User: The target is a GIY-YIG nuclease family protein from the Patescibacteria group, possibly just one domain: MYFVYLLQSEKDHQYYIGQTQDLSIRLEQHNAGTVRSTRHRTPFRLVGHETHPTRAEARWREYTLKRSAHQRKKFIEKLTHIPG

The starting antibody Fv is: VH: EVQLVESGGGLVQPGGSLRLSCAASGFTFSSYQMHWVRQAPGKGLEWVASIWVEVNVKYYADSVKGRFTISADTSKNTAYLQMNSLRAEDTAVYYCARGNEVGGSRGGLAYWGQGTLVTVSS VL: DIQMTQSPSSLSASVGDRVTITCRASQSIRSYLAWYQQKPGKAPKLLIYSASTLQSGVPSRFSGSRSGTDFTLTISSLQPEDFATYYCQQNGYSPYTFGQGTKVEIK

The two are predicted to dock like this:
């Protein structure tokens, strides 16, 4: 199983979207400061995730969420339970 | 119907260990977050730990970090709370609870077990 | 840690009264707040989540609202089964802290 996940920085309160096969390990990597793009925004908490049966589907979902503000907003609303 | 049944409470001396179990039924166990919430006699509610079962992501209250471990066994539909280095202030009824949303974190605790009493006393 | 301060600690009311309970967060929790009812010897029961969303099966006399970091639970017309202790909980930011509770008693 592959996961498309939503994190929130406890430092700046902004979101981060990613894809992984092991979310427990990936979250630890973020919070250990070993992910260059998020190092200065730690710590993060998991807000939610979607599950996909294949890597290709998860990568396509992640790609879509990073390029479509509309799809990203809907994803965030779903996982945070905050409309709008 | 959703059911949660805690077990494993009892009397233990300070510094001791105990493992609580929460047997779950009536839902797809791996799809939800499981929580432990405790209540000392005559006191309010205190969140203890949460686990996102499918992804094995865990969170703990500061008062229990390093001493307690939350876990889940999807083959048995059971969540656990391993409690080590117990102290008198850990004396409480321990509830397990399930969140009301799949894949999200910020709904409420819609389902609760009956609770199991843990007494830490010399 | 985000502290949740409930007021009052207790109140006395009669059947039919409008009851309000407030909960203040020590910092912004957006709308990530739930309300619970607990009767003696029983597990808590979820009433409201996301500050104002009524849980399924909860009577419509219960409502929740938010103003900044101040949250309010309202019982529009108190019923005999509503005498209980009420707790708020923030569930936006770990640790997911509860308020200390408000006991609603018969006047």
């Amino acid at each position: 199983m592959y996961f498309v996940y939503l994190l929130q920085s406890e430092k700046d309160h902004q979101y981060y979207i990613g894809q992984t096969q092991d979310l427990s390990i990936r979250l630890e990597q973020h919070n250990a400061g070993t992910v260059r793009s998020t190092r200065h925004r730690t710590p993060f908490r998991l807000v939610g995730h979607e599950t996909h049966p294949t890597r290709a589907e998860a990568r396509w979902r992640e790609y879509t969420l990073k390029r479509s503000a509309h799809q990203r907003k809907k994803f965030i609303e779903k996982l945070t339970h905050i409309p709008g | 119907e959703v059911q949660l049944v805690e077990s494993g409470g009892g009397l233990v001396q300070p510094g001791g260990s105990l493992r609580l179990s929460c047997a779950a039924s009536g839902f797809t166990f791996s799809s939800y977050q499981m929580h432990w919430v405790r209540q000392a006699p005559g006191k309010g509610l205190e969140w203890v730990a949460s686990i996102w079962v499918e992804v094995n992501v865990k969170y703990y209250a500061d008062s229990v970090k390093g001493r307690f471990t939350i876990s889940a066994d999807t083959s048995k539909n059971t969540a656990y709370l391993q409690m080590n280095s117990l102290r008198a202030e850990d004396t409480a009824v321990y509830y397990c609870a399930r969140g009301n949303e799949v894949g999200g974190s910020r709904g409420g605790l819609a389902y609760w077990g009956q609770g199991t009493l843990v007494t830490v006393s010399s | 840690d985000i502290q949740m301060t409930q007021s009052p600690s207790s109140l006395s009311a009669s059947v039919g009264d409008r009851v309000t309970i407030t909960c203040r967060a020590s910092q912004s929790i957006r709308s990530y707040l739930a309300w619970y009812q607990q009767k003696p010897g029983k597990a808590p029961k979820l009433l409201i989540y996301s500050a104002s969303t009524l849980q399924s099966g909860v009577p419509s006399r219960f409502s929740g609202s938010r103003s900044g970091t101040d949250f309010t639970l309202t019982i529009s017309s108190l019923q005999p089964e509503d005498f209980a202790t009420y707790y708020c909980q923030q569930n936006g930011y770990s640790p997911y802290t509860f308020g200390q509770g408000t006991k609603v008693e018969i006047k």

Where does it sit?

Model: Along the target's strand from Arg45 to His49, between a helix carrying Leu23 and Leu27 and another carrying Leu79. Numbering is sequential along each chain, and residues without a VH or VL label are the target's. All structures and outcomes here are computed rather than measured, so real binding may differ.

User: VH Glu54 touches Phe3 and hydrogen-bonds to His49 and Thr51. True or false: tryptophan in its place changes binding very little.

Model: False; predicted binding deteriorates sharply, and no reliable pose emerges. The bulky ring probably cannot reproduce glutamate's hydrogen bonds.

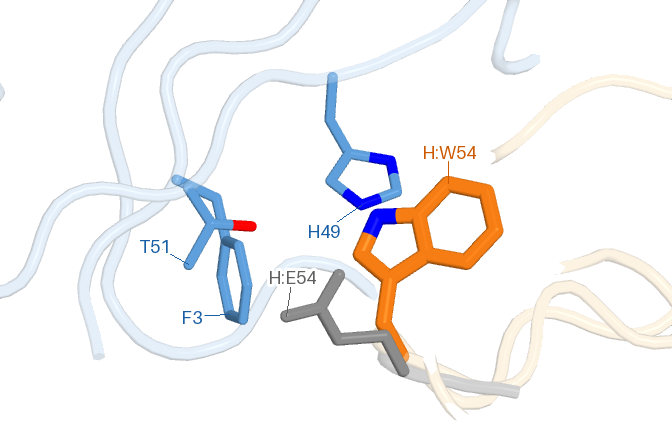
Tryptophan in place of VH Glu54, overlaid on the earlier pose near Phe3, His49 and Thr51, with the old side chain gray, the new orange and the target blue. Each close-up shows one of several predicted models, with close polar atoms joined by dashes; the text counts only contacts that most of the models share.

User: VL Arg30 hydrogen-bonds to Tyr15 and the His13 backbone. Is glutamate in its place tolerated?

Model: Yes, and predicted affinity even improves. Glutamate hydrogen-bonds to Gln8, while VL Tyr93 gains a bond to His13. Negative charge may suit this fairly basic target. This becomes the best design so far.

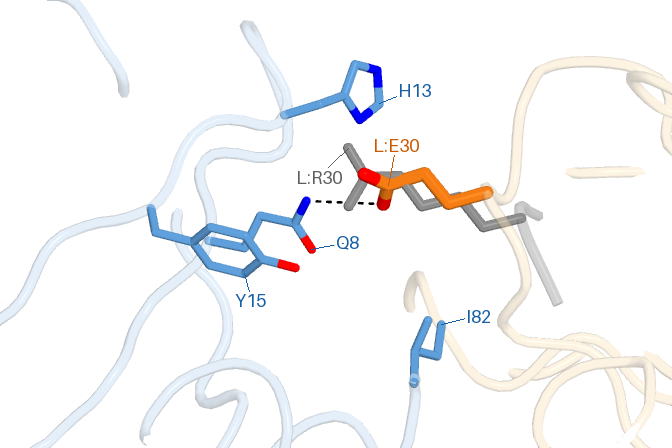
Glutamate in place of VL Arg30, with Gln8, His13 and Tyr15.

User: VH Arg106 rests against Val47 and Thr80, near the like-charged Arg45. What consequence does glycine in its place have?

Model: Essentially none is predicted, so it is not kept. Glycine only grazes Thr80 and His81, while VL Tyr32 gains a hydrogen bond to Arg45. Relieved repulsion may offset lost packing.

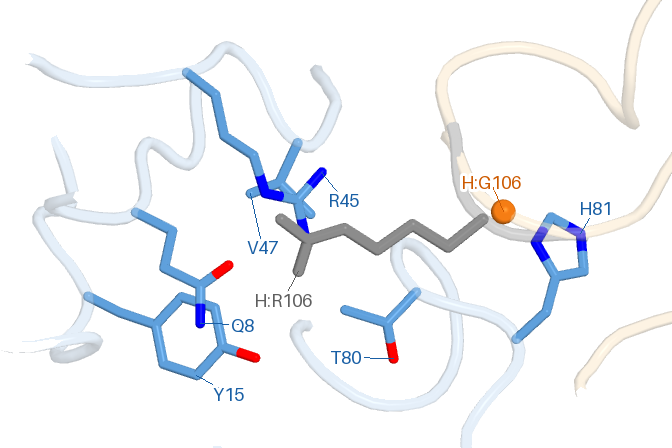
Glycine in place of VH Arg106, with Arg45, Val47 and Thr80.

User: VH Glu101 brushes His81. Will leucine in its place engage the target more strongly?

Model: No, far less strongly in the prediction, which finds no dependable pose. Such a faint contact does not explain the loss.

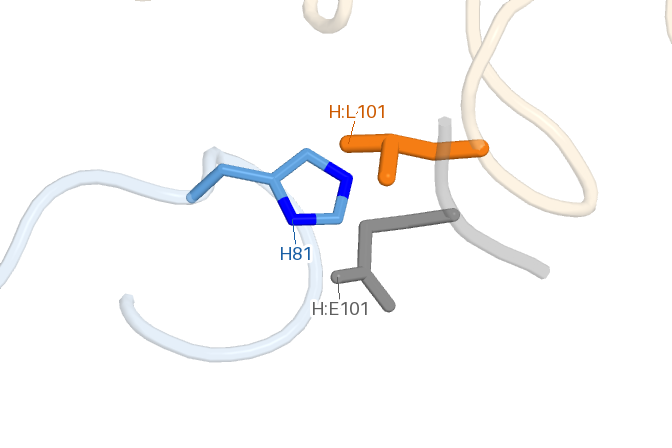
Leucine in place of VH Glu101, with His81.

User: VL Tyr32 leans on Ile82. Is the variant with histidine in its place worse than the best design so far?

Model: Yes, it is predicted to be much worse, with its placement uncertain. The smaller, more polar ring may cover this surface poorly.

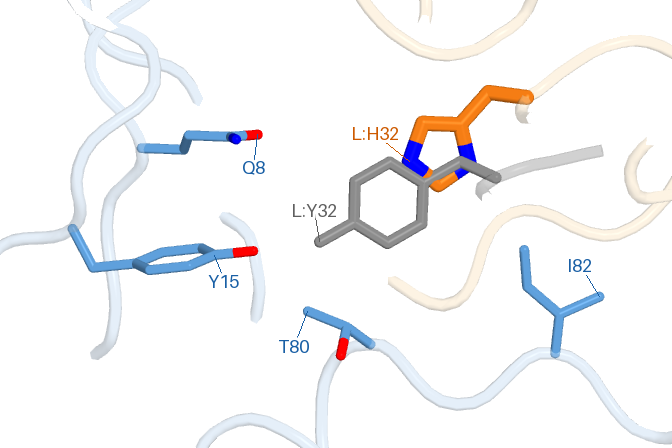
Histidine in place of VL Tyr32, with Thr80 and Ile82.

User: VH Val57 nestles among Leu23, Ser24, Leu27 and Leu46. Would glutamate in its place disrupt binding?

Model: Yes, modelled binding is badly disrupted, leaving no convincing pose. Burying a charge among three leucines is probably costly.

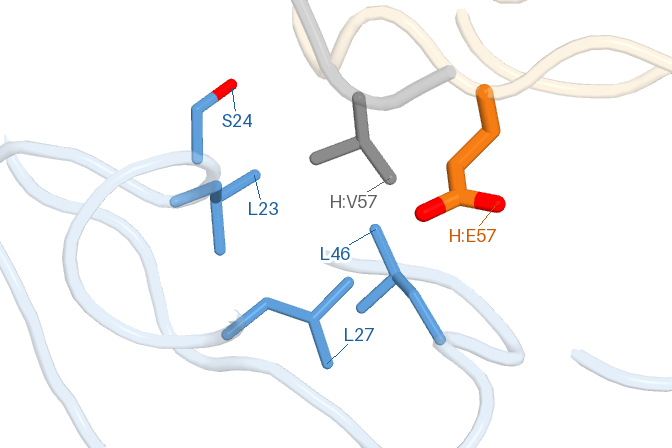
Glutamate in place of VH Val57, with Leu23, Ser24, Leu27 and Leu46.

User: This step puts isoleucine in place of VH Gly104, glycines in place of VL Glu30 and VL Ser31, and arginine in place of VL Tyr93. The old residues respectively skim Val47, Gly48 and Leu79, bond to Gln8, touch Ile82, and meet His13 and Arg45. True or false: binding changes very little.

Model: False; predicted binding deteriorates. Isoleucine settles against Leu79, but the three VL positions keep faint contacts at most, and VH Glu54 and VH Gly103 lose hydrogen bonds to His49. No single mutation can be blamed.

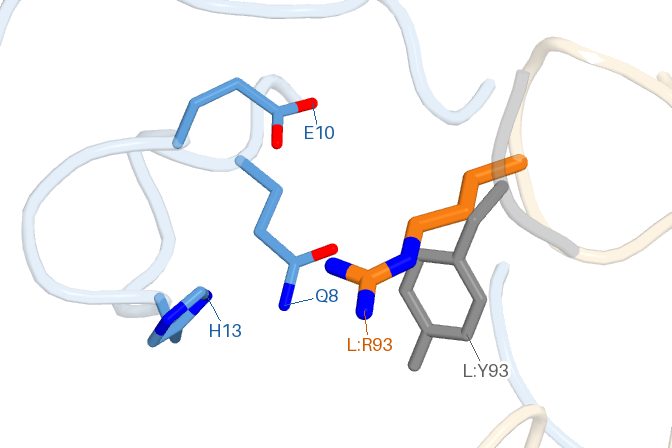
Arginine in place of VL Tyr93, with the old binder overlaid on the new pose near Gln8, Glu10 and His13.

User: Is proline in place of VH Gly104, which skims Val47, Gly48 and Leu79, tolerated?

Model: No, predicted affinity falls steeply and the pose is unresolved. Proline's rigid ring may distort CDR-H3 where it follows the target strand.

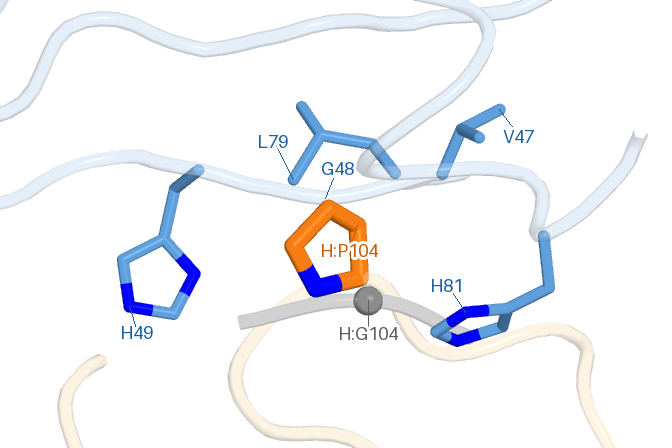
Proline in place of VH Gly104, overlaid on the earlier pose near Val47, Gly48 and Leu79.

User: The backbone of VL Gly92 hydrogen-bonds to Arg45. What does aspartate in its place do?

Model: Predicted binding becomes much weaker, without a trustworthy pose. Despite the opposite charge nearby, this spot may need glycine's small size or flexibility.

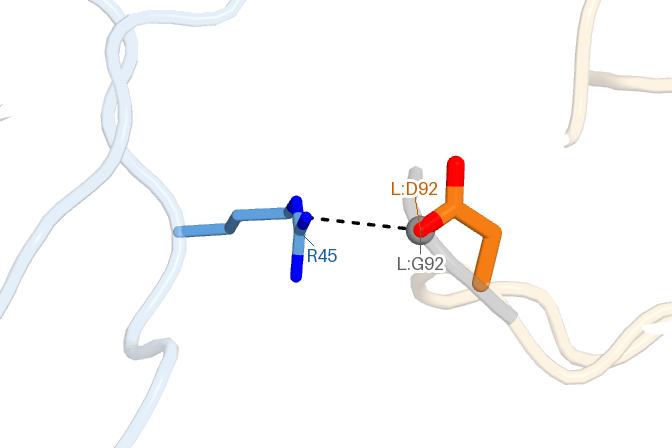
Aspartate in place of VL Gly92, with Arg45.

User: Will lysine in place of VH Gly104, the light contact beside Leu79, strengthen binding?

Model: No, it is expected to weaken it greatly. The pose shifts, lysine merely grazes Glu28, and VH Glu54 leaves Phe3 and Thr51. A long, charged chain seems ill suited to the original hydrophobic surroundings.

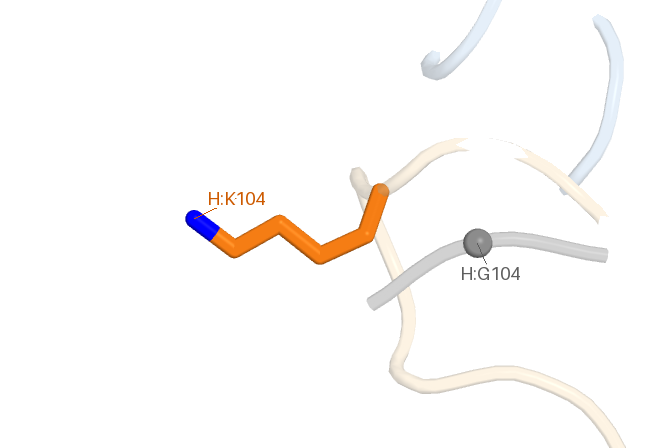
Lysine in place of VH Gly104, with the old binder overlaid on the new pose and no target residue close enough to draw.

User: This step puts leucine in place of VH Glu101, asparagine in place of VH Gly103, valine in place of VH Gly104, and phenylalanine in place of VL Tyr93. The old residues respectively brush His81, pair backbones with His49, skim Leu79, and meet His13 and Arg45. Is this variant worse?

Model: No, it is predicted to be better, and becomes the best design so far. Asparagine keeps the backbone pairing and adds a side-chain bond to His49, valine rests on Leu79, and phenylalanine lies against Glu10 and Arg45. Leucine, damaging on its own, makes no stable contact. Closer packing may help, but the mutations share the credit.

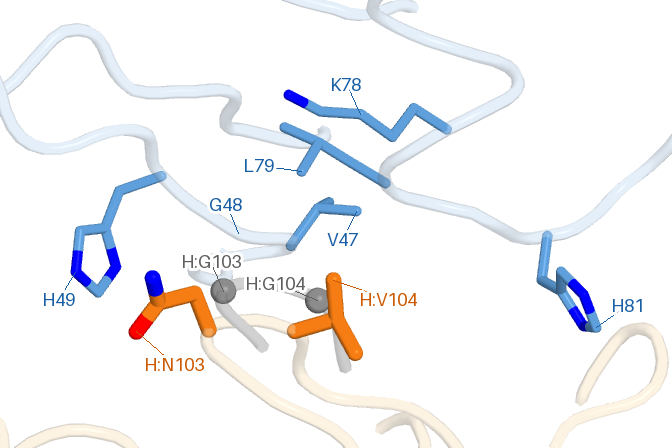
Asparagine in place of VH Gly103 and valine in place of VH Gly104, with His49 and Leu79.

User: VH Arg106 now touches Thr80 and His81 and hydrogen-bonds to the backbone from Lys78 to Thr80. Would glycine in its place disrupt binding?

Model: No, it greatly enhances predicted binding and is carried forward. Glycine has no lasting contact, but VH Leu101 now reaches His81. This mutation was neutral earlier, so perhaps the altered loop settles better without arginine's bulk.

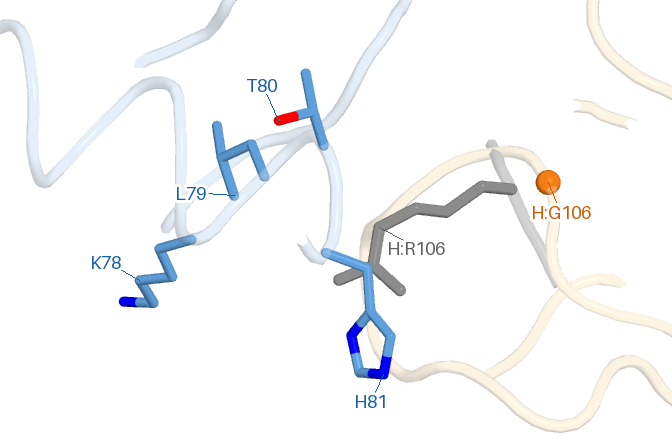
Glycine in place of VH Arg106, with Lys78, Leu79, Thr80 and His81.

User: VH Asn103 bonds to His49 through both backbone and side chain. True or false: serine in its place changes binding very little.

Model: True in the prediction, so asparagine stays. Serine keeps the backbone pairing and the packing on His49, suggesting the side-chain bond is dispensable.

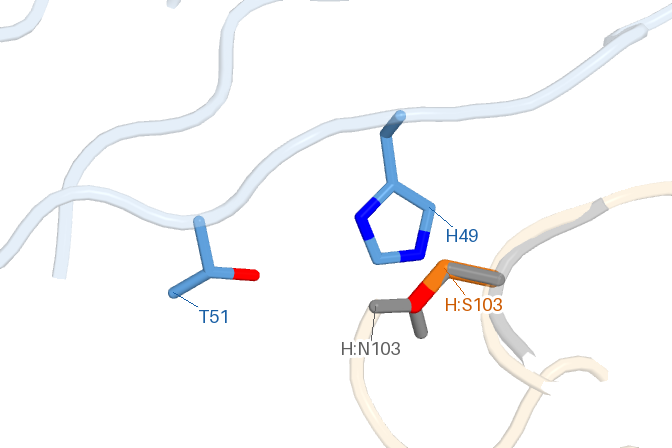
Serine in place of VH Asn103, with His49 and Thr51.

User: VH Ser105 hydrogen-bonds to Arg45 and, twice, to the Val47 backbone. Is proline in its place tolerated?

Model: No, much of the predicted affinity is lost. Proline still touches Val47, but those bonds vanish, as does the one from VL Glu30 to Gln8. Lacking both a backbone NH and a hydroxyl probably explains it.

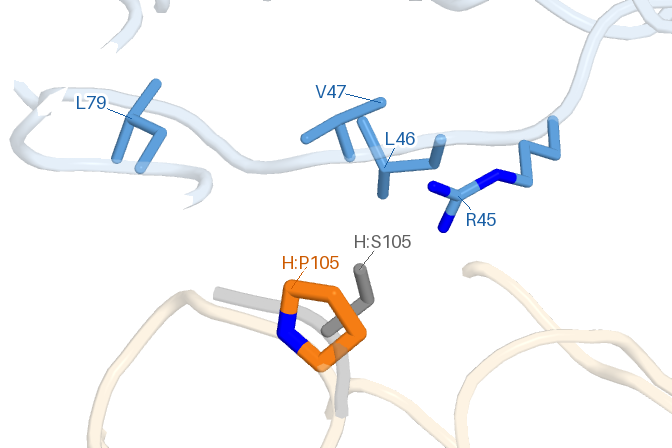
Proline in place of VH Ser105, with Arg45 and Val47.

User: What follows from glutamine in place of VH Asn103, the partner of His49?

Model: Predicted binding is about unchanged, and asparagine stays. Glutamine retains the backbone pairing and bonds its side chain to Thr51 instead, apparently an even trade.

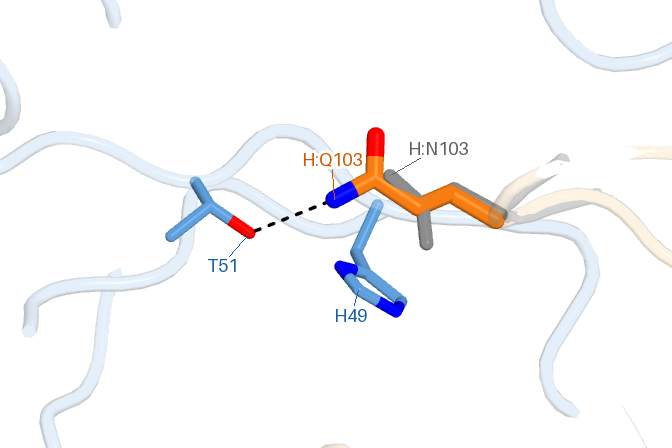
Glutamine in place of VH Asn103, with His49 and Thr51.

User: VH Tyr59 hydrogen-bonds to the Leu46 backbone. Will tryptophan in its place engage the target more strongly?

Model: No, much less strongly in the model. Tryptophan hardly reaches Leu46, and a bond regained between the VH Asn56 backbone and Ser24 does not compensate. Tyrosine's hydroxyl likely anchors this part of the strand.

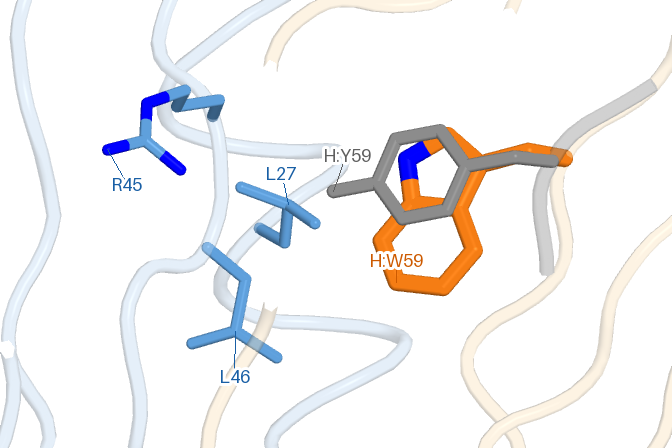
Tryptophan in place of VH Tyr59, with Leu27, Arg45 and Leu46.

User: Is the variant with aspartate in place of VH Asn103, against His49, worse at binding?

Model: Yes, it is predicted to be worse. The backbone pairing survives, but the side-chain bond goes and VH Glu54 loses packing on Thr51. Serine also lacked that bond at no cost, so the negative charge is the likelier cause.

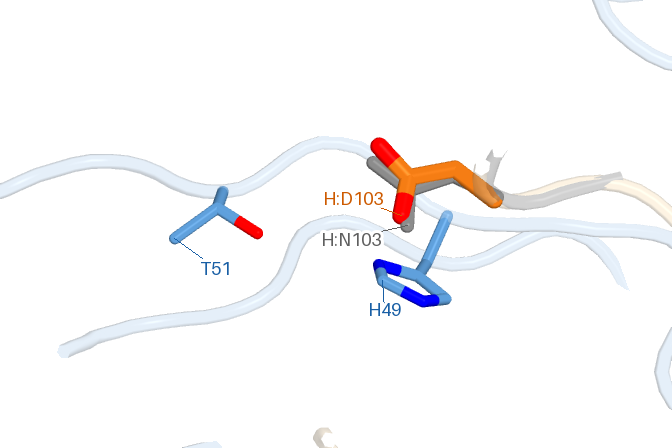
Aspartate in place of VH Asn103, with His49 and Thr51.

User: Which design is best overall?

Model: The one carrying VH Leu101, VH Asn103, VH Val104, VH Gly106, VL Glu30 and VL Phe93. Its modelled interface is confident, and it is predicted to bind far better than the start.

Its sequence is: VH: EVQLVESGGGLVQPGGSLRLSCAASGFTFSSYQMHWVRQAPGKGLEWVASIWVEVNVKYYADSVKGRFTISADTSKNTAYLQMNSLRAEDTAVYYCARGNLVNVSGGGLAYWGQGTLVTVSS VL: DIQMTQSPSSLSASVGDRVTITCRASQSIESYLAWYQQKPGKAPKLLIYSASTLQSGVPSRFSGSRSGTDFTLTISSLQPEDFATYYCQQNGFSPYTFGQGTKVEIK

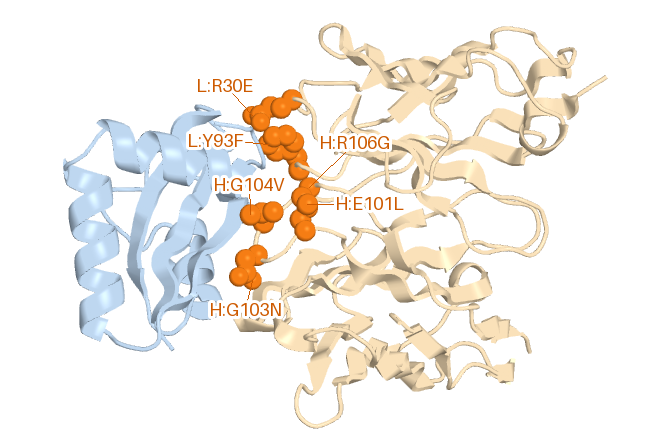
The final complex, target pale blue and binder pale orange, with side chains that differ from the start as orange spheres.

User: What does this target want from a binder?

Model: The predictions favor hydrogen bonds along its strand backbone: VH Ser105 to Val47, VH Tyr59 to Leu46, and VH 103 to His49, where neutral asparagine, serine and glutamine serve comparably. Beside these, they favor hydrophobic VH Val57 among the leucines and VH Glu54 at Thr51. VH Trp52 and VH Val55 also cover this face, though neither is varied.

On the VL side, they favor glutamate at 30 facing Gln8, with Tyr32 and Gly92 meeting Arg45. VH Leu101, VH Val104 and VL Phe93 are supported only as a group with VH Asn103, and glycine at VH 106 helps only in that setting.

They disfavor proline at VH 104 or 105, tryptophan at VH 54 or 59, histidine at VL 32, and the charged residues tried at VH 57, 103 and 104 and VL 92.